# Shaping a nanobody interface against a Cellulosimicrobium protein

The target was a carbohydrate-binding domain-containing protein from Cellulosimicrobium sp. CUA-896.

Target sequence: MTSHAADGIVSKDGLVIAGGDLTVDAGDDGVRGKDYLVVTGGTLDVTAAADGLKSTEDGDEALGFVDLRGGSVTITSGDDGVQAVTDVIVSGGTLDVVAAGGAGETVADDASAKGLKGDVGVVVGDDAAVTVDAADDGLHANGAVAISGGSVSLASGTTACTPTAT

Starting nanobody (the binder, numbered sequentially rather than by an antibody scheme): QVQLVESGGGLVQPGGSLRLSCAASGSIDFIKLMGWYRQAPGEQRESVASMYSNGFPIYADSVKGRFTISRDNAKNTVALQMNSLKPEDTAVYYCHAAVRSGGSLSEYWGQGTQVTVSS

Folding the sequences together gives this model.
Amino acid sequence: MTSHAADGIVSKDGLVIAGGDLTVDAGDDGVRGKDYLVVTGGTLDVTAAADGLKSTEDGDEALGFVDLRGGSVTITSGDDGVQAVTDVIVSGGTLDVVAAGGAGETVADDASAKGLKGDVGVVVGDDAAVTVDAADDGLHANGAVAISGGSVSLASGTTACTPTAT
Amino acid sequence: QVQLVESGGGLVQPGGSLRLSCAASGSIDFIKLMGWYRQAPGEQRESVASMYSNGFPIYADSVKGRFTISRDNAKNTVALQMNSLKPEDTAVYYCHAAVRSGGSLSEYWGQGTQVTVSS
Repeated sequence: MTSHAADGIVSKDGLVIAGGDLTVDAGDDGVRGKDYLVVTGGTLDVTAAADGLKSTEDGDEALGFVDLRGGSVTITSGDDGVQAVTDVIVSGGTLDVVAAGGAGETVADDASAKGLKGDVGVVVGDDAAVTVDAADDGLHANGAVAISGGSVSLASGTTACTPTAT
Repeated sequence: QVQLVESGGGLVQPGGSLRLSCAASGSIDFIKLMGWYRQAPGEQRESVASMYSNGFPIYADSVKGRFTISRDNAKNTVALQMNSLKPEDTAVYYCHAAVRSGGSLSEYWGQGTQVTVSS
């Protein structure tokens, strides 16, 4: 699926991508699920002028998350690679992100160009393979970033990993 | 910190049923995700079924229609009802959770329970 509309793929509720070969080319956000965005399999290639993958529900701590559980996800974003108003969870699969042209690029003062941004938390699990090249932070959480295992490679223009101090 | 304790594994004949249960205890503010993975000898660990705190379930294709996941958020438990069991379901089953504790979201695993489906 290829889109040149403002947003590529949008669900006003939850969105699950379970397979297939999807190519998204969006003039704003790439793939957005309001309540949640879950990828369980397939090959997803997203180019977005704004955020690559996004979940926006901020009224319920049980929602507003992105969980990447499997498949192969490649994101080239103008702003954040993956942005969730609660948590970004990468529990499995392969994720490659280039945010705002990567670590060598200058970021405007009011822009966000992070690889993975969870407003509350970011978790990378044992079974995940994550590569991020971001103009701003690689992994960012206002709460905590937890890397319990997996394969993680980060390049960033500011901070590779921005957790709350323990 | 947080402990996950499984029960309900065992030996069963093909076509039989088992019910796995897992309870989380410790410093728990919120369980974002709770579910089950399995690993057979020589295989990679694979997701079987998971349920987010809002009740939304995810199932592996190989178990859809045979397994049912359920959660009791008040008791911090998850259960897996496994029906129409096949020899291919033989594995160690692990409880898994993403738990918020003290502002941090972290991944936790149980010790595992053996399920054997054999004639």

All structures, and all judgments of whether binding rose, fell or held steady, were computed rather than measured.

## The CDR loops and the target's charged residues

The first step put leucine in place of the binder's Phe30, aspartate in place of Leu33 and threonine in place of Ile58. The predicted effect was neutral, so the starting design remained the running best. Leu30 lay against target Glu61 and Ala62, as phenylalanine had. Asp33 gained a salt bridge to target Arg69 but sat near the like charge of target Asp67, while the smaller Thr58 only grazed target Thr40. Gains and losses may have cancelled.

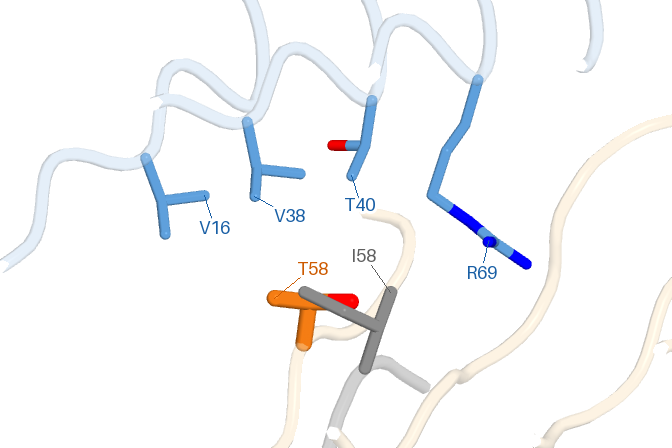
Threonine in place of Ile58 near target Val16, Val38, Thr40 and Arg69, with the old side chain gray, the new one orange and target residues blue. In every panel, a dashed line is a polar contact in that particular model; the text follows the consensus of the predictions, so the two can differ.

Isoleucine in place of Lys32, with arginine in place of Glu107, was predicted to destabilize the complex. In CDR1, Lys32 had formed a salt bridge with target Asp87 and hydrogen bonds to target Thr86 and the backbone of Glu61 and Leu63. Isoleucine, lacking a polar tip, merely rested against Asp87. In CDR3, Arg107 gave up hydrogen bonds to target Asp126 and Ser148, so either substitution could have been costly.

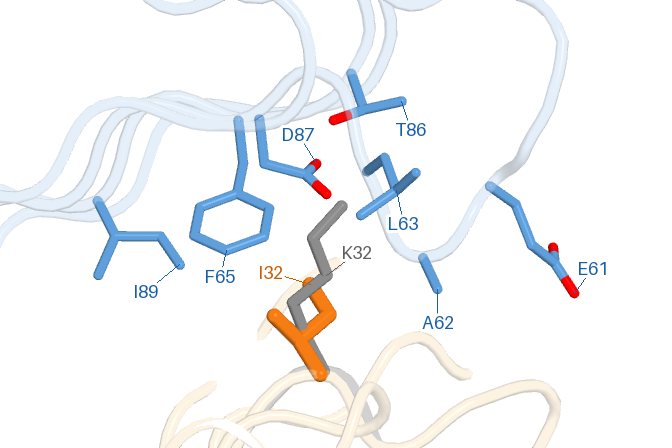
Isoleucine in place of Lys32, with target Glu61, Leu63, Phe65, Thr86 and Asp87.

Next came leucine in place of Phe30, proline in place of Ser50 and isoleucine in place of Leu105, a set that was about level by the score and was not kept. Pro50 traded a hydrogen bond to target Arg69 for packing against it. Ile105 preserved leucine's contacts with target Asp87, Ile89 and Val123 and added Gly121, suggesting that this largely nonpolar patch accepted either isomer.

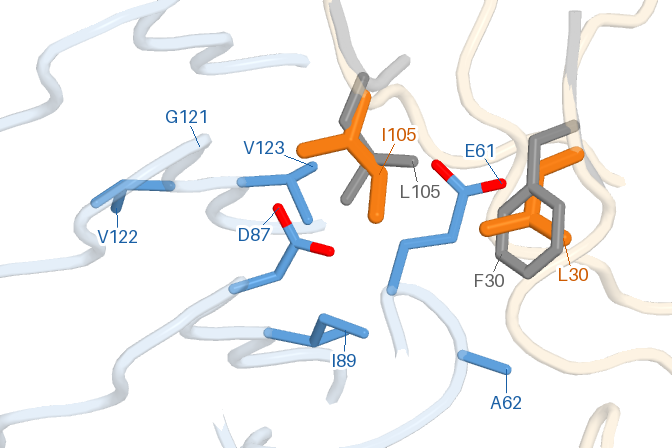
Isoleucine in place of Leu105 and leucine in place of Phe30, with target Glu61, Ala62, Asp87, Ile89 and Val123.

Tryptophan in place of Phe30, threonine in place of Ser53 and tyrosine in place of Leu105 had a strongly negative predicted effect. The binder could not be placed reliably on the target, leaving no contacts to explain the result.

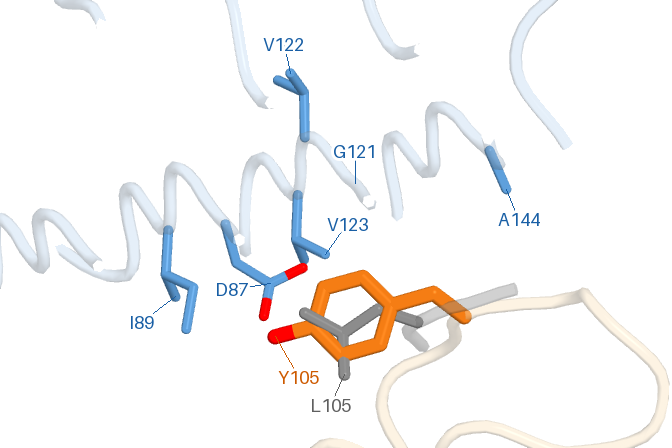
Tyrosine in place of Leu105, with target Asp87, Ile89, Val123 and Ala144.

A design with glycine in place of Tyr52 and tyrosine in place of both Asn54 and Arg100 was far inferior by the score. In CDR2, Tyr52 had covered target Val38, Phe65 and Asp67 and hydrogen-bonded to that aspartate; glycine kept none of this. Tyr100 reduced a salt bridge with target Asp87 to a hydrogen bond. The packing of Tyr54 against target Ala62 and Leu63 apparently could not compensate.

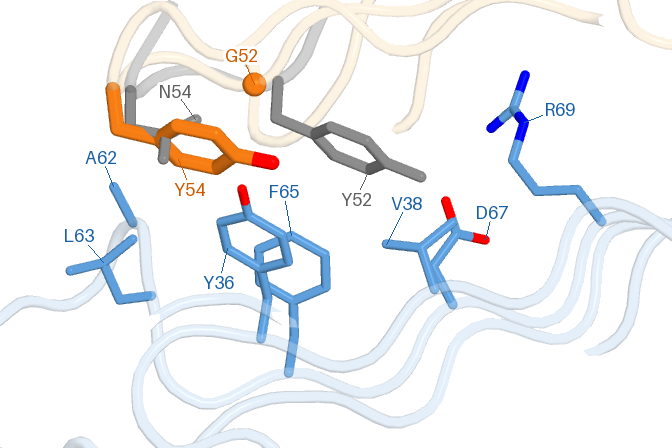
Tyrosine in place of Asn54 and glycine in place of Tyr52, with target Val38, Ala62, Leu63, Phe65 and Asp67.

Lysine in place of both Phe30 and Arg100 was predicted to destabilize the complex greatly. Lys30 exchanged its predecessor's packing for a salt bridge with target Glu61, while Lys100 lost the bridge to target Asp87 and only brushed Val120. The two effects could not be separated, but preserving the charge at position 100 had not preserved the contact, perhaps because lysine lacks arginine's reach and broad hydrogen-bonding head.

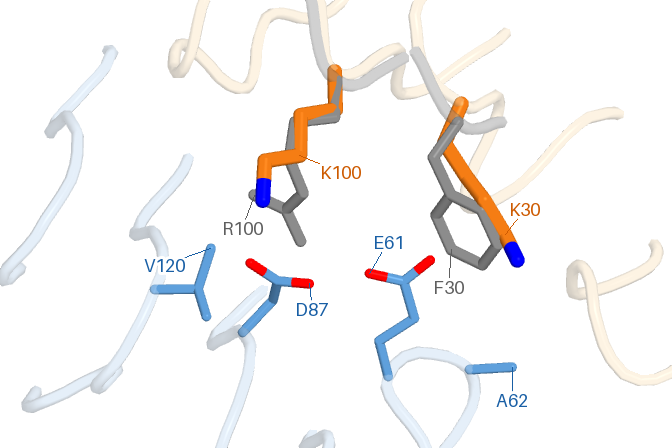
Lysine in place of Phe30 and of Arg100, with target Glu61, Ala62, Asp87 and Val120.

With threonine in place of Ser53, glutamine in place of Phe56 and tryptophan in place of Leu105, the predicted effect was again strongly negative. Gln56 hydrogen-bonded to target Tyr36 but lost phenylalanine's nonpolar contact with target Val16. Trp105 no longer touched target Ile89 and formed a hydrogen bond to Asp87, whose salt bridge with binder Arg100 disappeared. The bulky ring may have disturbed this corner, although it was not tested alone.

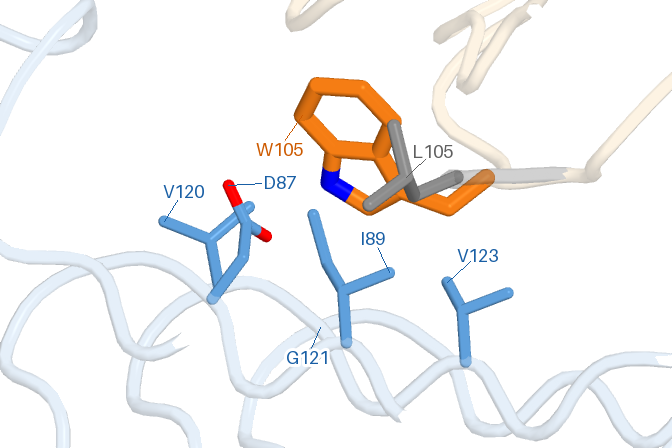
Tryptophan in place of Leu105, with target Asp87, Ile89, Val120 and Val123.

## The strands bearing target Phe65 and Ile89

The following step put arginine in place of Lys32 and alanine in place of Pro57. It was predicted to stabilize the complex, and this design became the running best. Arg32 retained the salt bridge to target Asp87 and the hydrogen bond to Thr86, bonded to the target backbone at Glu61 and Ala62, and reached Ile89 as well as Phe65. Binder Tyr52 and Ser53 gained hydrogen bonds to target Arg69 and Ala62, respectively. Ala57 had no lasting contact with the target, so arginine was the more visible contributor, but removing proline could have helped CDR2 settle.

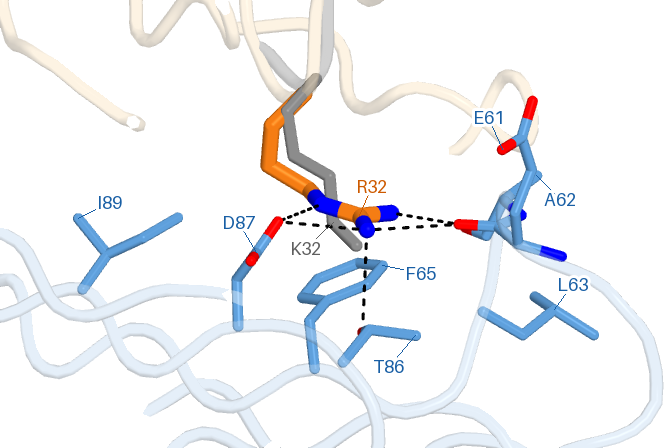
Arginine in place of Lys32, with target Glu61, Ala62, Phe65, Thr86, Asp87 and Ile89.

On that background, leucine in place of both Phe56 and Ala98, with glycine in place of Ser106, was superior by the score, and all three substitutions were carried forward. Leu56 held the same contacts with target Val16 and Tyr36 as the aromatic ring. Leu98 reached target Ile89, which alanine had not steadily touched, while Gly106 shed only marginal contacts. Fuller burial of Ile89 was a plausible source of the gain, though no substitution was isolated.

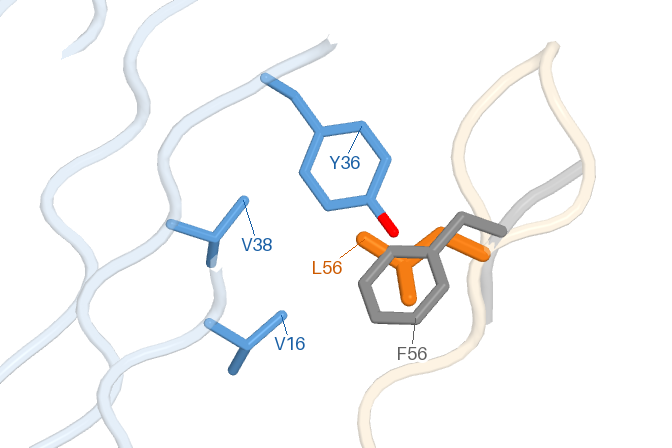
Leucine in place of Phe56, with target Val16, Tyr36 and Val38.

Asparagine in place of Tyr52, tyrosine in place of Ser53 and leucine in place of Gly102 were predicted to destabilize the complex severely. The short Asn52 lost the packing against target Val38 and Phe65 and the hydrogen bonds to Asp67 and Arg69. Little came in return: Tyr53 leaned on target Ala62, and Leu102 found no consistent partner. Suspicion again fell on the loss of Tyr52.

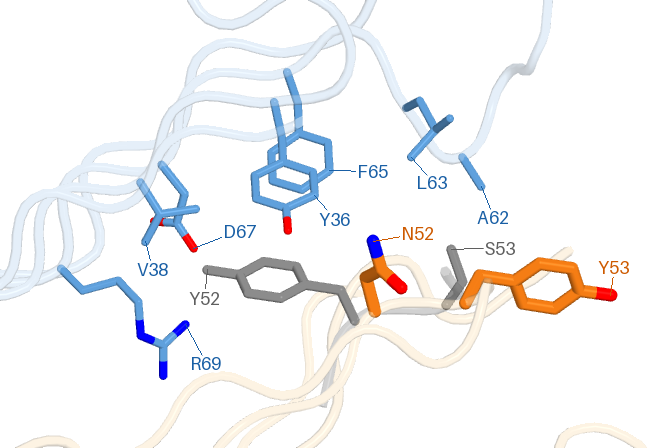
Asparagine in place of Tyr52 and tyrosine in place of Ser53, with target Val38, Ala62, Phe65, Asp67 and Arg69.

Valine in place of Ser104, made alone, had a positive predicted effect and joined the running best. Serine had hardly reached target Ala144, whereas valine packed against it, and binder Ile58 also gained contact with target Val16. The likely reason was that a small branched hydrocarbon suited alanine's methyl group better than a hydroxyl did.

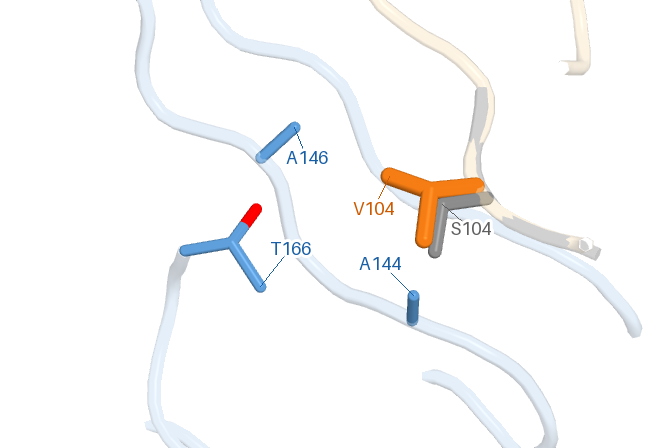
Valine in place of Ser104, with target Ala144, Ala146 and Thr166.

Tryptophan in place of Arg32, together with phenylalanine in place of Leu56, was far inferior by the score. Trp32 still touched target Phe65 and Ile89 and hydrogen-bonded to Asp87, but the salt bridge was gone, as were the bonds to Thr86 and the target backbone. Phe56 met the same target residues as leucine. As with isoleucine earlier, packing at position 32 seemed a poor replacement for a charged network.

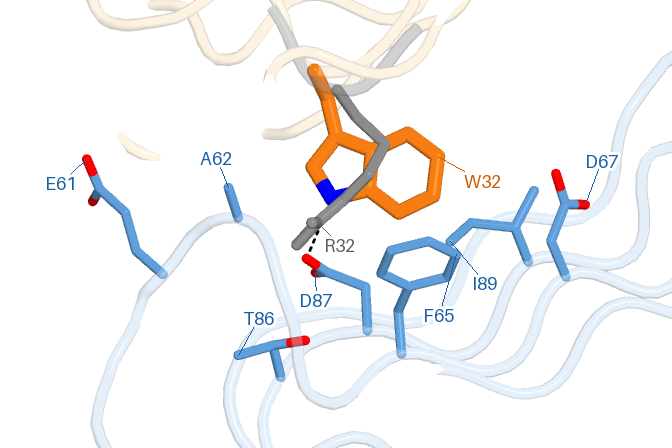
Tryptophan in place of Arg32, with target Glu61, Phe65, Asp67, Thr86, Asp87 and Ile89.

## CDR2 and the neighbouring loops

The predicted effect of tryptophan in place of Phe30, proline in place of Ser50 and aspartate in place of Tyr52 was strongly negative. Trp30 kept the contacts with target Glu61 and Ala62, but Asp52 only skimmed target Phe65 and Arg69, and that arginine lost its hydrogen bonds to binder positions 47, 50 and 52. Since Pro50 had appeared in a neutral step, replacing the ring with a short acid near target Asp67 was the likelier cause.

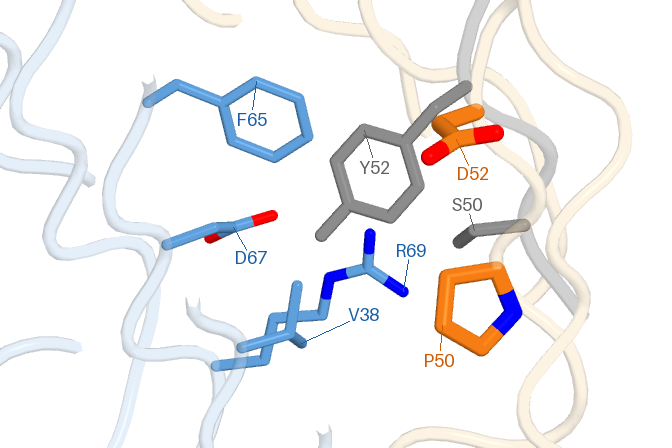
Aspartate in place of Tyr52 and proline in place of Ser50, with target Val38, Phe65, Asp67 and Arg69.

When tryptophan in place of Phe30 was paired with aspartate in place of Ser53, predicted stability was essentially unchanged, and the running best stood. Trp30 still lay against target Glu61, and Asp53, like serine, scarcely met target Ala62. This tolerance suggested that Trp30 had not driven the large losses in the earlier steps that included it.

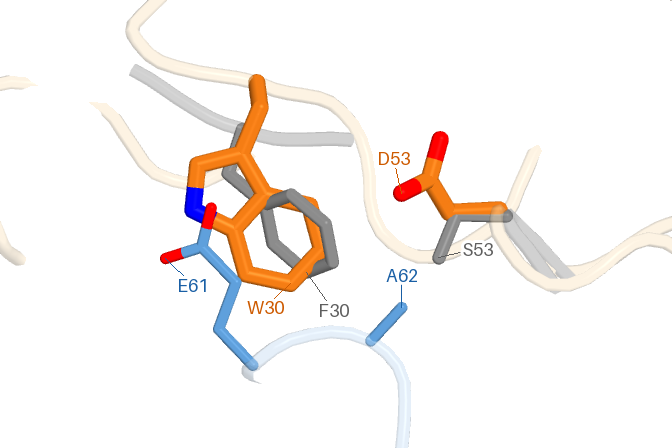
Tryptophan in place of Phe30 and aspartate in place of Ser53, with target Glu61 and Ala62.

Isoleucine in place of Tyr52, as a single substitution, was inferior by the score. It packed against target Tyr36 and Phe65 but lost Val38 and could not hydrogen-bond to Asp67 or Arg69. Binder Arg32 also lost its hold on target Thr86 and Ile89. Hydrophobic character alone therefore seemed insufficient where tyrosine had supplied both a broad ring and a hydroxyl.

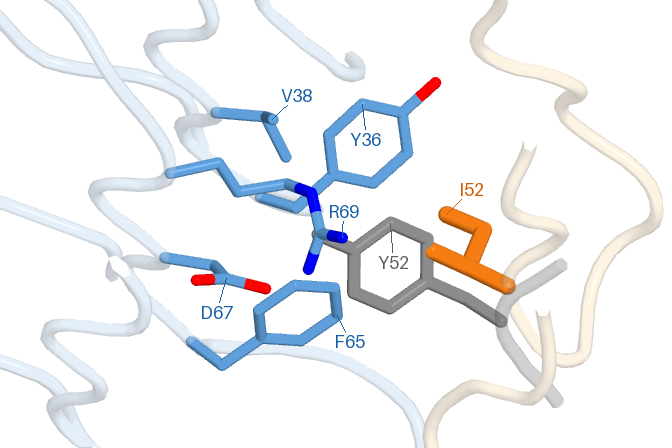
Isoleucine in place of Tyr52, with target Tyr36, Val38, Phe65, Asp67 and Arg69.

Serine in place of Asn54, with alanine in place of both Leu98 and Val104, was predicted to destabilize the complex. Ser54 touched target Tyr36 and Phe65 instead of Leu63, and the two alanines fell almost out of reach of target Ile89 and Ala144. The result fitted the earlier gains from larger nonpolar side chains in CDR3, although the serine's share remained unknown.

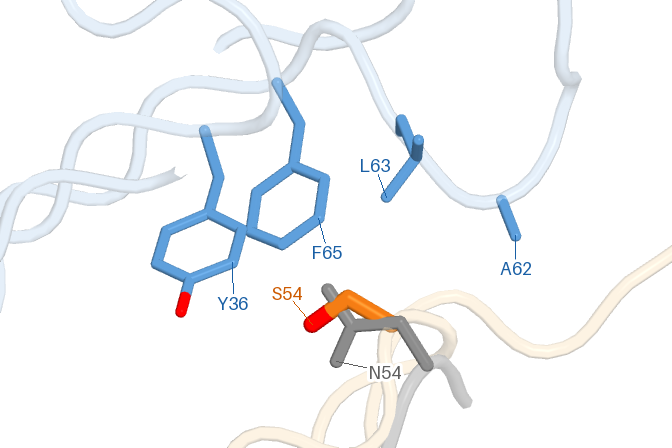
Serine in place of Asn54, with target Tyr36, Ala62, Leu63 and Phe65.

Glutamate in place of Tyr52 and arginine in place of Leu105 had a large negative predicted effect. No dependable arrangement of the complex emerged, so contacts could not explain it. One possibility was the cost of bringing charges onto two surfaces previously covered by uncharged side chains.

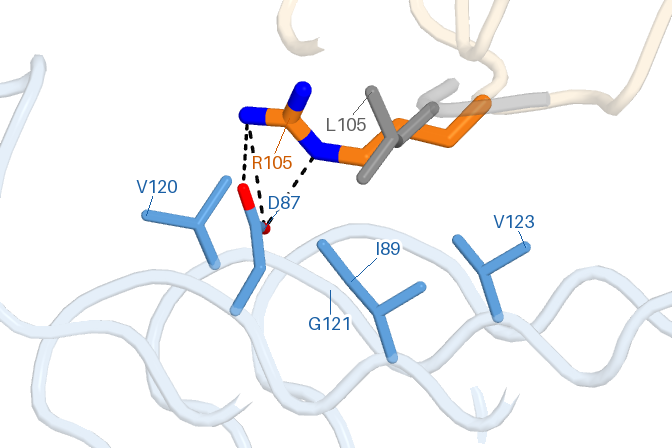
Arginine in place of Leu105, with target Asp87, Ile89, Val120 and Val123.

## The whole interface

The overall best design was the one completed by valine in place of Ser104, which also carried Arg32, Leu56, Ala57, Leu98 and Gly106. It was far superior to the start by the score, and its interface was predicted with confidence.

Final sequence: QVQLVESGGGLVQPGGSLRLSCAASGSIDFIRLMGWYRQAPGEQRESVASMYSNGLAIYADSVKGRFTISRDNAKNTVALQMNSLKPEDTAVYYCHALVRSGGVLGEYWGQGTQVTVSS

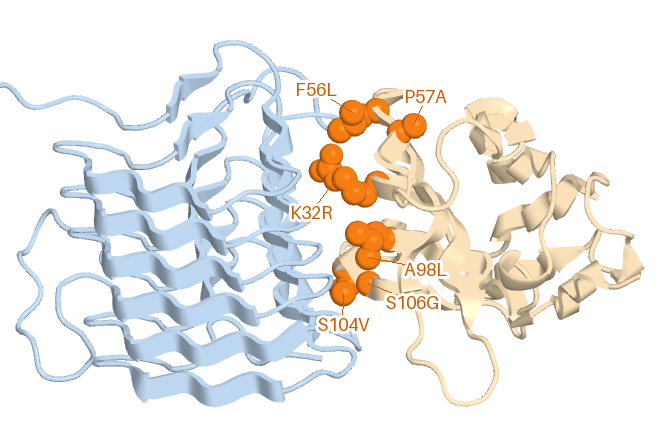
The whole final complex, with the target pale blue, the binder pale orange and side chains that differ from the start as orange spheres.

The predictions favored a binder anchored at positions 32 and 52. Position 32 called for a long, positively charged side chain, arginine in the best design, to engage target Asp87, Thr86 and the backbone near Glu61. Position 52 called for tyrosine, spanning target Val38 and Phe65 while bonding to Asp67 and Arg69. Binder Arg100 supplied another salt bridge to target Asp87, and the framework's Arg45, never varied, paired with target Asp126 and Asp127.

Around these anchors, the predictions favored medium-sized aliphatic side chains: leucine at 98 against target Ile89, valine at 104 against target Ala144, and leucine or isoleucine at 105 against target Ile89 and Val123. A nonpolar residue at 56 suited target Val16 and Tyr36, while position 30 tolerated leucine, phenylalanine or tryptophan. The clearest thing to avoid was replacing Tyr52. On the less direct evidence of combined substitutions, the predictions also disfavored removing the charge at 32, replacing Arg100, trimming 98 and 104 to alanine, and putting an aromatic or charged residue at 105.